Reading Replacements in a Nanobody Interface

The target is a purple acid phosphatase N-terminal domain-containing protein from Paenibacillus, or possibly one domain of it. The binder is a nanobody, numbered sequentially along its chain and not by an antibody scheme.

Target sequence: MAKDDYGNYVKSEVYKFTTLSLSEPLIITGVQAYSTGTTFTKFEWSTNHNATSALYFGVDPLNLDQTAITVEDGGTLHLAYADQLTPGTTYYYQVVAKDDYGNYVKSEVYKFTTLTENK

Starting nanobody: QVQLVESGGGSVQPGESLRLSCQASGRSFSRTIMAWYRQAPGKQRELVARIYPDGDTDYGDSAWGRFTISRDNTRNTVYLQMTSLNVEDTAVYYCNGKGPSWDSDRPIEDYWGRGTQVTVSS

The two are predicted to dock like this:
């Protein structure tokens, strides 16, 4: 604890340093696409503690230019949804997540392929 | 601009049924993930049911076997059919929509209705 010129102590500075040094790493697990149709797919992933996250996707694995609709977020279970996809097409996707402690992580890049249209 | 308006709430006795409706105004209802949440006094808001544009559904633990979510894209309406109501179902029920924004600066939109009260008492 440190005191100001009037003998008052500001605990926030000491507390902040201690809290930052003890934060756990943020880990993304279980990333998958599921229930993939011809023009849509669902996604799920987990984090080891509460996090906000987003899922980016696209046909170019080096330029994930589209964002999935977030369905569940802020906890440890995360869900997303994408529509208006092209049938018979391989998409690449990646999850990013951050927590309230300043941790920011990205998953590996994964892929899924939409079904072809039935004729 | 999307607005969600719930209706169909009211006071009923245990064992009775209610059908809640949520009318969406604005565009892109057919691409919107629709849901019902509820919040009882002193409790946190919880998922009751969700329906995706493809027709798949998710149900919260409280709704298991008694409630059915459905949608009518021609009427821009989502419904919650509630049966076998009991006192623990007393809550404000909220309509929720999540959809892609047609505004390029805001790719995801999250909309909430003002809620409708359901009261189950003998």
């Amino acid at each position: 604890m440190a005191k100001d010129d009037y003998g008052n102590y500001v605990k926030s500075e000491v507390y902040k340093f201690t809290t930052l040094s003890l934060s756990e790493p943020l880990i993304i697990t279980g990333v998958q696409a599921y229930s993939t149709g011809t023009t849509f797919t669902k996604f799920e992933w987990s984090t080891n503690h509460n996090a906000t996250s987003a899922l980016y996707f696209g046909v170019d694995p080096l330029n994930l230019d589209q964002t999935a609709i977030t369905v569940e977020d802020g906890g440890t279970l995360h869900l997303a949804y994408a529509d208006q996809l092209t049938p018979g097409t391989t998409y690449y996707y990646q999850v990013v997540a951050k927590d309230d402690y300043g941790n920011y992580v990205k998953s590996e890049v994964y892929k899924f392929t939409t079904l072809t249209e039935n004729k | 601009q999307v607005q969600l308006v719930e209706s169909g709430g009211g006071s009923v006795q245990p064992g009775e049924s209610l059908r809640l409706s949520c009318q969406a105004s604005g565009r892109s209802f057919s691409r919107t993930i629709m849901a019902w949440y509820r919040q009882a006094p002193g409790k946190q808001r919880e998922l009751v049911a969700r329906i995706y544009p493809d027709g798949d559904t998710d149900y919260g633990d409280s709704a298991w076997g008694r409630f059915t979510i459905s949608r009518d894209n021609t009427r821009n309406t989502v419904y919650l059919q509630m049966t076998s109501l009991n006192v623990e179902d007393t809550a404000v029920y909220y309509c929720n929509g999540k959809g892609p924004s047609w505004d390029s600066d805001r790719p995801i939109e999250d909309y909430w209705g003002r809620g409708t009260q359901v009261t189950v008492s003998s």

The target's site includes Lys42, Ile69, Val71, Glu72 and Tyr81 in strands, and Phe40, Asp83 and Gln84 in loops. Every structure and outcome here is computed, not measured. Each trial changes the template, the best design so far, and all replacements are in the binder.

1. Problem: In CDR2, Pro53 rests against the target's Tyr81. Where does Pro53Val land relative to the template? Solution: Far below it in predicted binding. The variant has no reliable placement on the target. Proline's ring restricts the backbone, so it probably holds a loop shape that valine cannot.

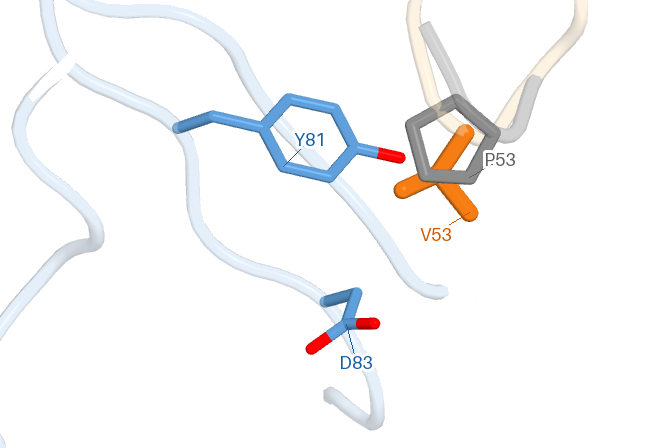
Pro53Val laid onto the template's pose near target Tyr81 and Asp83, with the old side chain gray, the new one orange and target residues blue. The close-ups each come from a single predicted structure, whose polar contacts are dashed; the text goes by what most predictions agree on, which may be fewer bonds.

2. Problem: Arg31 in CDR1 forms a salt bridge with the target's Asp83 and a hydrogen bond with Gln84. Arg50 in CDR2 touches target Val71 and pairs with Glu72. Should we worry about combining Arg31Asn and Arg50His? Solution: Yes, binding is predicted to worsen greatly, and the pose becomes uncertain. Losing two positive charges that face acidic residues is a plausible cause, though neither replacement can be blamed individually.

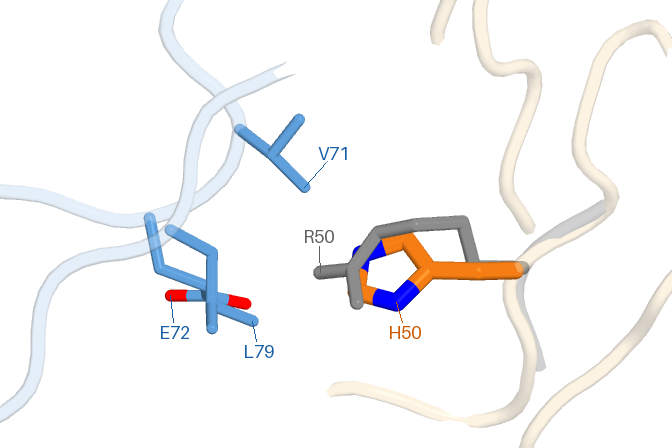
Arg50His laid onto the template's pose, with target Val71, Glu72 and Leu79.

3. Problem: Lys98 in CDR3 lies against the target's Val71. Does Lys98His affect binding? Solution: It seems to: predicted binding weakens sharply, and no dependable pose emerges. Histidine is shorter, stiffer and mostly uncharged, so this position may need reach, positive charge or both.

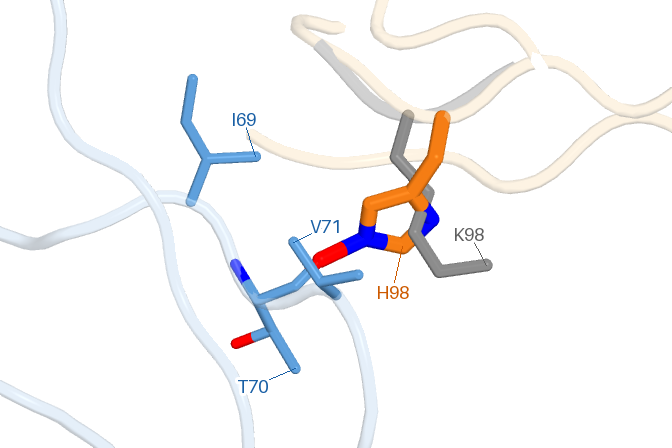
Lys98His with target Ile69, Thr70 and Val71.

4. Problem: Asp54 in CDR2 contacts the target's Phe40. Would Asp54Asn be a step backward? Solution: No, a predicted step forward, and the variant becomes the template. Asn54 keeps the Phe40 contact, so contacts alone do not explain the gain. A neutral amide of similar size may be easier than a carboxylate to shield from water beside an aromatic ring.

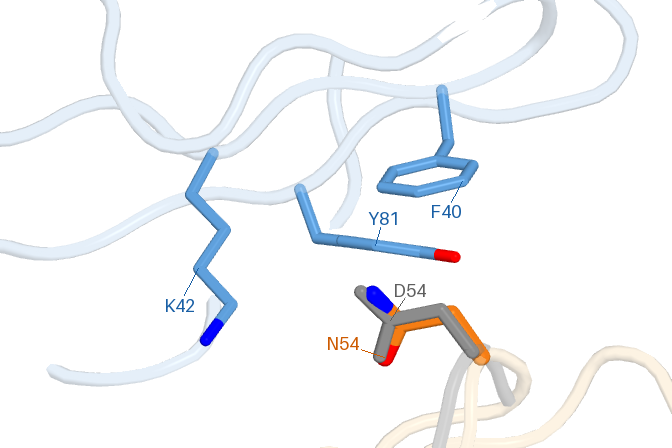
Asp54Asn with target Phe40, Lys42 and Tyr81.

5. Problem: Pro100 in CDR3 only grazes the target's Ile69. Where does Pro100Ile stand against the template? Solution: Below it in predicted binding. Ile100 sits more fully against Ile69, so the contacts do not account for the loss. Proline's hold on the loop may be worth more than extra hydrophobic contact.

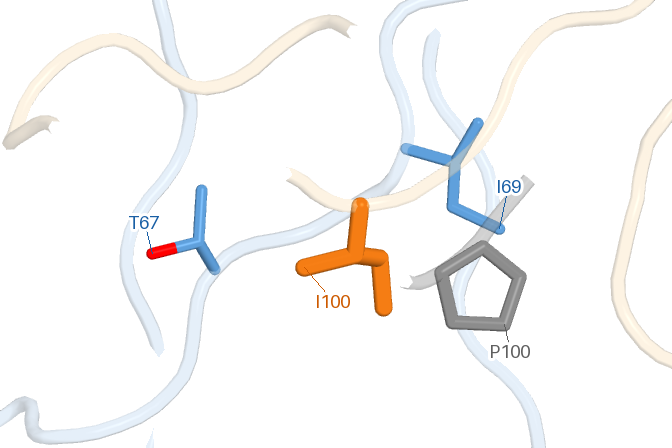
Pro100Ile with target Thr67 and Ile69.

6. Problem: Thr32 in CDR1 has no lasting contact with the target, while Lys98 leans on target Val71. Is there reason to fear Thr32Ser together with Lys98Arg? Solution: No, the pair is expected to enhance binding, and both join the template. Ser32 still makes no consistent contact. Arg98 lies against target Thr70 and hydrogen-bonds to it, including its backbone. Arginine keeps lysine's reach and charge while offering more hydrogen-bond donors, which may help, but the credit belongs to the pair.

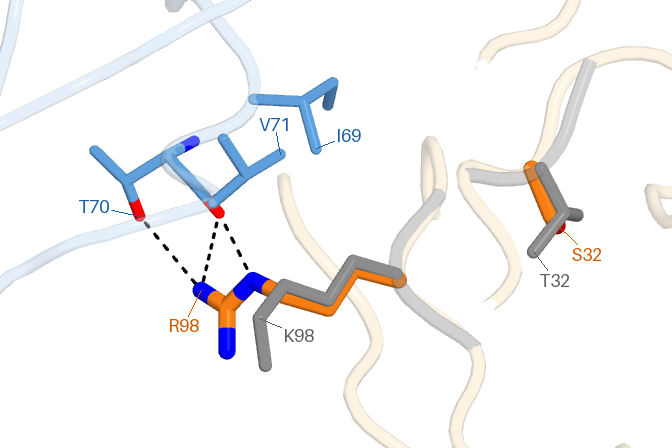
Lys98Arg and Thr32Ser with target Ile69, Thr70 and Val71.

7. Problem: Ile33 in CDR1 touches the target's Ile69, Val71 and Tyr81. Does Ile33Ala change how the nanobody binds? Solution: It appears to: predicted binding improves greatly, and this is the new template. Ala33 gives up Ile69 and Val71 but stays against Tyr81 and adds a backbone hydrogen bond to it. The binder's Arg31 gains a backbone hydrogen bond to Tyr81 too, and its Tyr52 and Pro53 now reach target Phe40. Isoleucine's bulk probably held the surfaces apart, whereas a methyl group lets both loops settle closer.

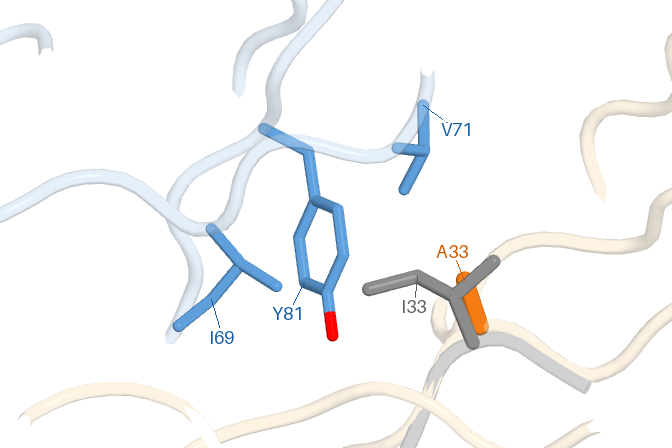
Ile33Ala with target Ile69, Val71 and Tyr81.

8. Problem: Tyr52 in CDR2 contacts the target's Phe40, Lys42, Val71 and Tyr81. Would Tyr52Ser set the binder back? Solution: Yes, modelled binding worsens severely, with no trustworthy pose. Serine keeps a hydroxyl but lacks the broad ring that presumably fills the space among these largely nonpolar side chains.

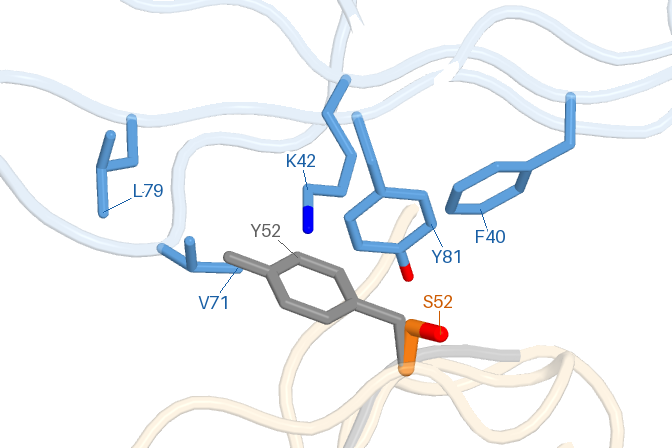
Tyr52Ser laid onto the template's pose, with target Phe40, Lys42, Val71, Leu79 and Tyr81.

9. Problem: Pro53 now nestles against both Phe40 and Tyr81 of the target. How does Pro53Phe compare with the template? Solution: Its predicted binding is far lower, and its placement is unresolved. Aromatic neighbors do not guarantee room for another ring. As with valine, losing proline's compact shape and backbone restraint is the likely problem.

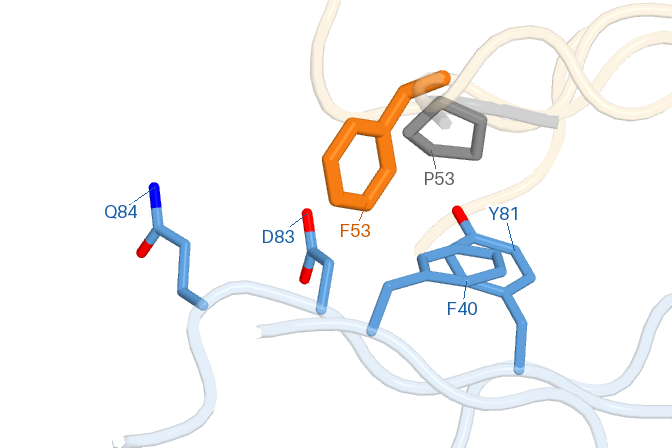
Pro53Phe laid onto the template's pose, with target Phe40, Tyr81, Asp83 and Gln84.

10. Problem: Asn54 sits against the target's Phe40. Should we worry that Asn54Arg might spoil binding? Solution: Yes, a large loss is predicted. The nanobody takes a different pose, in which Arg54 touches target Thr70 and Asp73 and hydrogen-bonds to the Asp73 backbone. These contacts belong to another arrangement and are not additions to the old interface. Together with trial 4, this suggests that the spot beside Phe40 suits a small, neutral side chain.

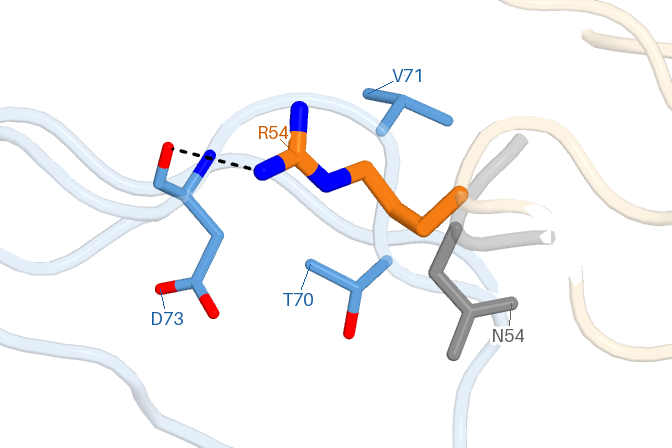
Asn54Arg with target Thr70, Val71 and Asp73, the template laid onto the variant's pose.

11. Problem: The binder's Tyr52 lies among target Phe40, Lys42, Val71 and Tyr81. Does Tyr52Glu have an effect on binding? Solution: It seems to: computed binding drops steeply, and the model cannot place the variant with confidence. Glutamate could in principle pair with Lys42, but it would bring charge into mostly nonpolar surroundings. Like serine, it probably cannot replace the ring's packing.

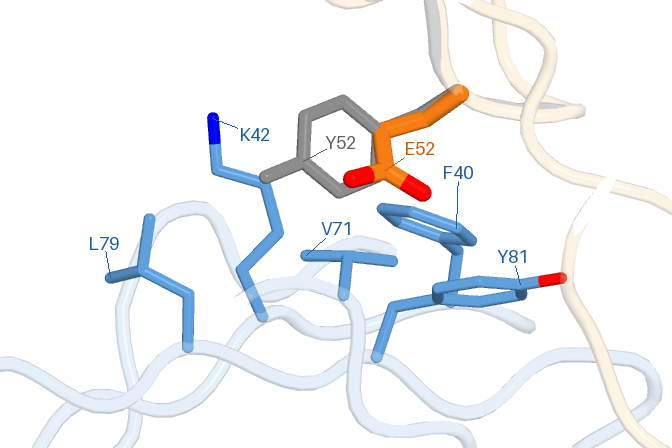
Tyr52Glu laid onto the template's pose, with target Phe40, Lys42, Val71, Leu79 and Tyr81.

12. Problem: In the current template, Pro100 rests on the target's Ile69. Would Pro100Leu be a step backward? Solution: Yes, a large one in predicted binding. The pose shifts and Leu100 merely brushes Ile69. The binder's Arg50 loses its hydrogen bond to the target's Val71 backbone, and Arg98 no longer packs against target Thr70. With isoleucine also unfavorable, proline seems to matter for shaping CDR3.

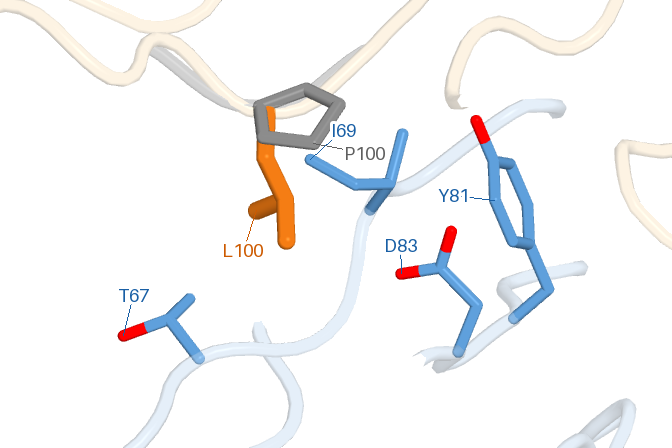
Pro100Leu with target Thr67, Ile69, Tyr81 and Asp83.

13. Problem: Gly99 in CDR3 lightly touches the target's Ile69 and Tyr81. Where does Gly99Ala fall relative to the template? Solution: Below it in predicted binding. Ala99 keeps only a faint contact with Ile69, and the neighboring Arg98 loses a backbone hydrogen bond to target Tyr81. Even a methyl group may crowd this spot or disfavor a backbone shape that glycine allows.

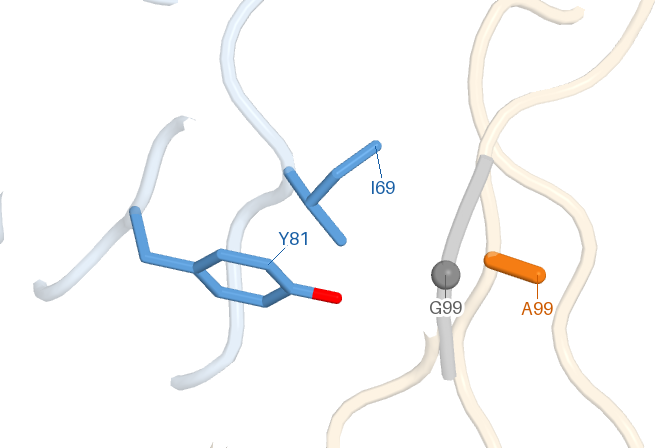
Gly99Ala with target Ile69 and Tyr81.

14. Problem: Pro53 contacts the target's Phe40 and Tyr81, and Asp56, also in CDR2, forms a salt bridge with target Lys42. Is combining Pro53Val with Asp56Ser cause for concern? Solution: Yes, binding is expected to be far weaker, and no convincing pose is found. Serine cannot form the salt bridge, but Pro53Val alone caused a large predicted loss in the starting design, so the share due to Asp56Ser is unknown.

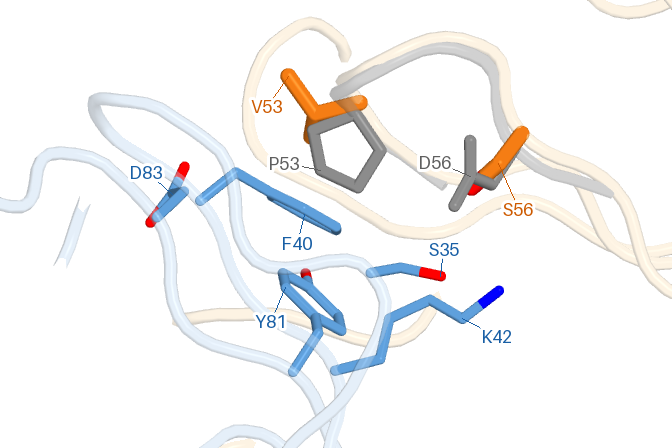
Pro53Val and Asp56Ser laid onto the template's pose, with target Phe40, Lys42 and Tyr81.

15. Problem: Tyr52 and Asp56 both meet the target's Lys42, and Tyr52 also touches Phe40, Val71 and Tyr81. Do Tyr52Ser and Asp56Ser together affect binding? Solution: They seem to: predicted binding weakens greatly, leaving the pose in doubt. Both a ring and a charge are removed, but Tyr52Ser alone is already very damaging, so this says little about Asp56.

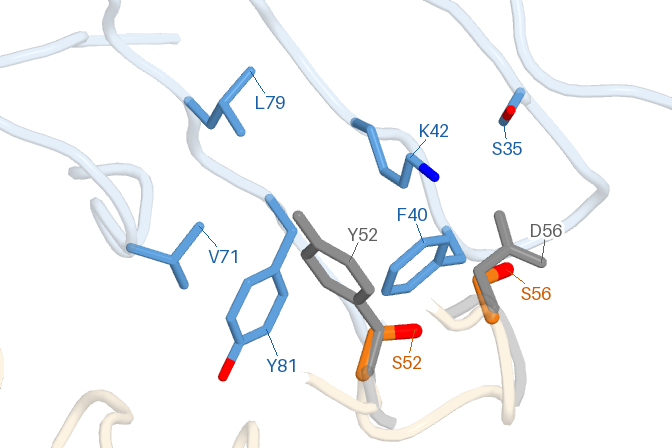
Tyr52Ser and Asp56Ser laid onto the template's pose, with target Phe40, Lys42, Val71 and Tyr81.

The best design overall is the template from trial 7, carrying Thr32Ser, Ile33Ala, Asp54Asn and Lys98Arg. It is predicted to bind far better than the starting nanobody, with a confidently modelled interface.

Final sequence: QVQLVESGGGSVQPGESLRLSCQASGRSFSRSAMAWYRQAPGKQRELVARIYPNGDTDYGDSAWGRFTISRDNTRNTVYLQMTSLNVEDTAVYYCNGRGPSWDSDRPIEDYWGRGTQVTVSS

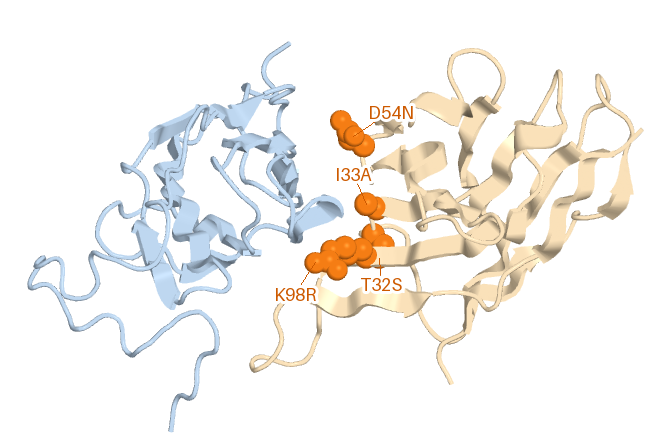
The whole final complex, with the target pale blue, the binder pale orange and the side chains that differ from the start as orange spheres.

The predictions favor a close fit around the target's Tyr81 and Phe40. On the binder, that means a small side chain at 33, apparently letting the backbone approach Tyr81, an aromatic ring at 52, proline at 53 and a small neutral amide at 54. In CDR3 they favor a long, positive side chain at 98, with arginine reaching target Thr70, followed by Gly99 and Pro100. The binder's Pro100 and Ile108 cover target Ile69, and Pro107 meets target Thr67.

The favored design also matches the target's charges: Arg31 with Asp83, Arg50 with Glu72 and Asp56 with Lys42, although none of these binder residues is tested alone. The predictions argue against bulk at 33, a small or acidic residue at 52, charge at 54, histidine at 98, and trading Pro53, Gly99 or Pro100 for more hydrophobic surface.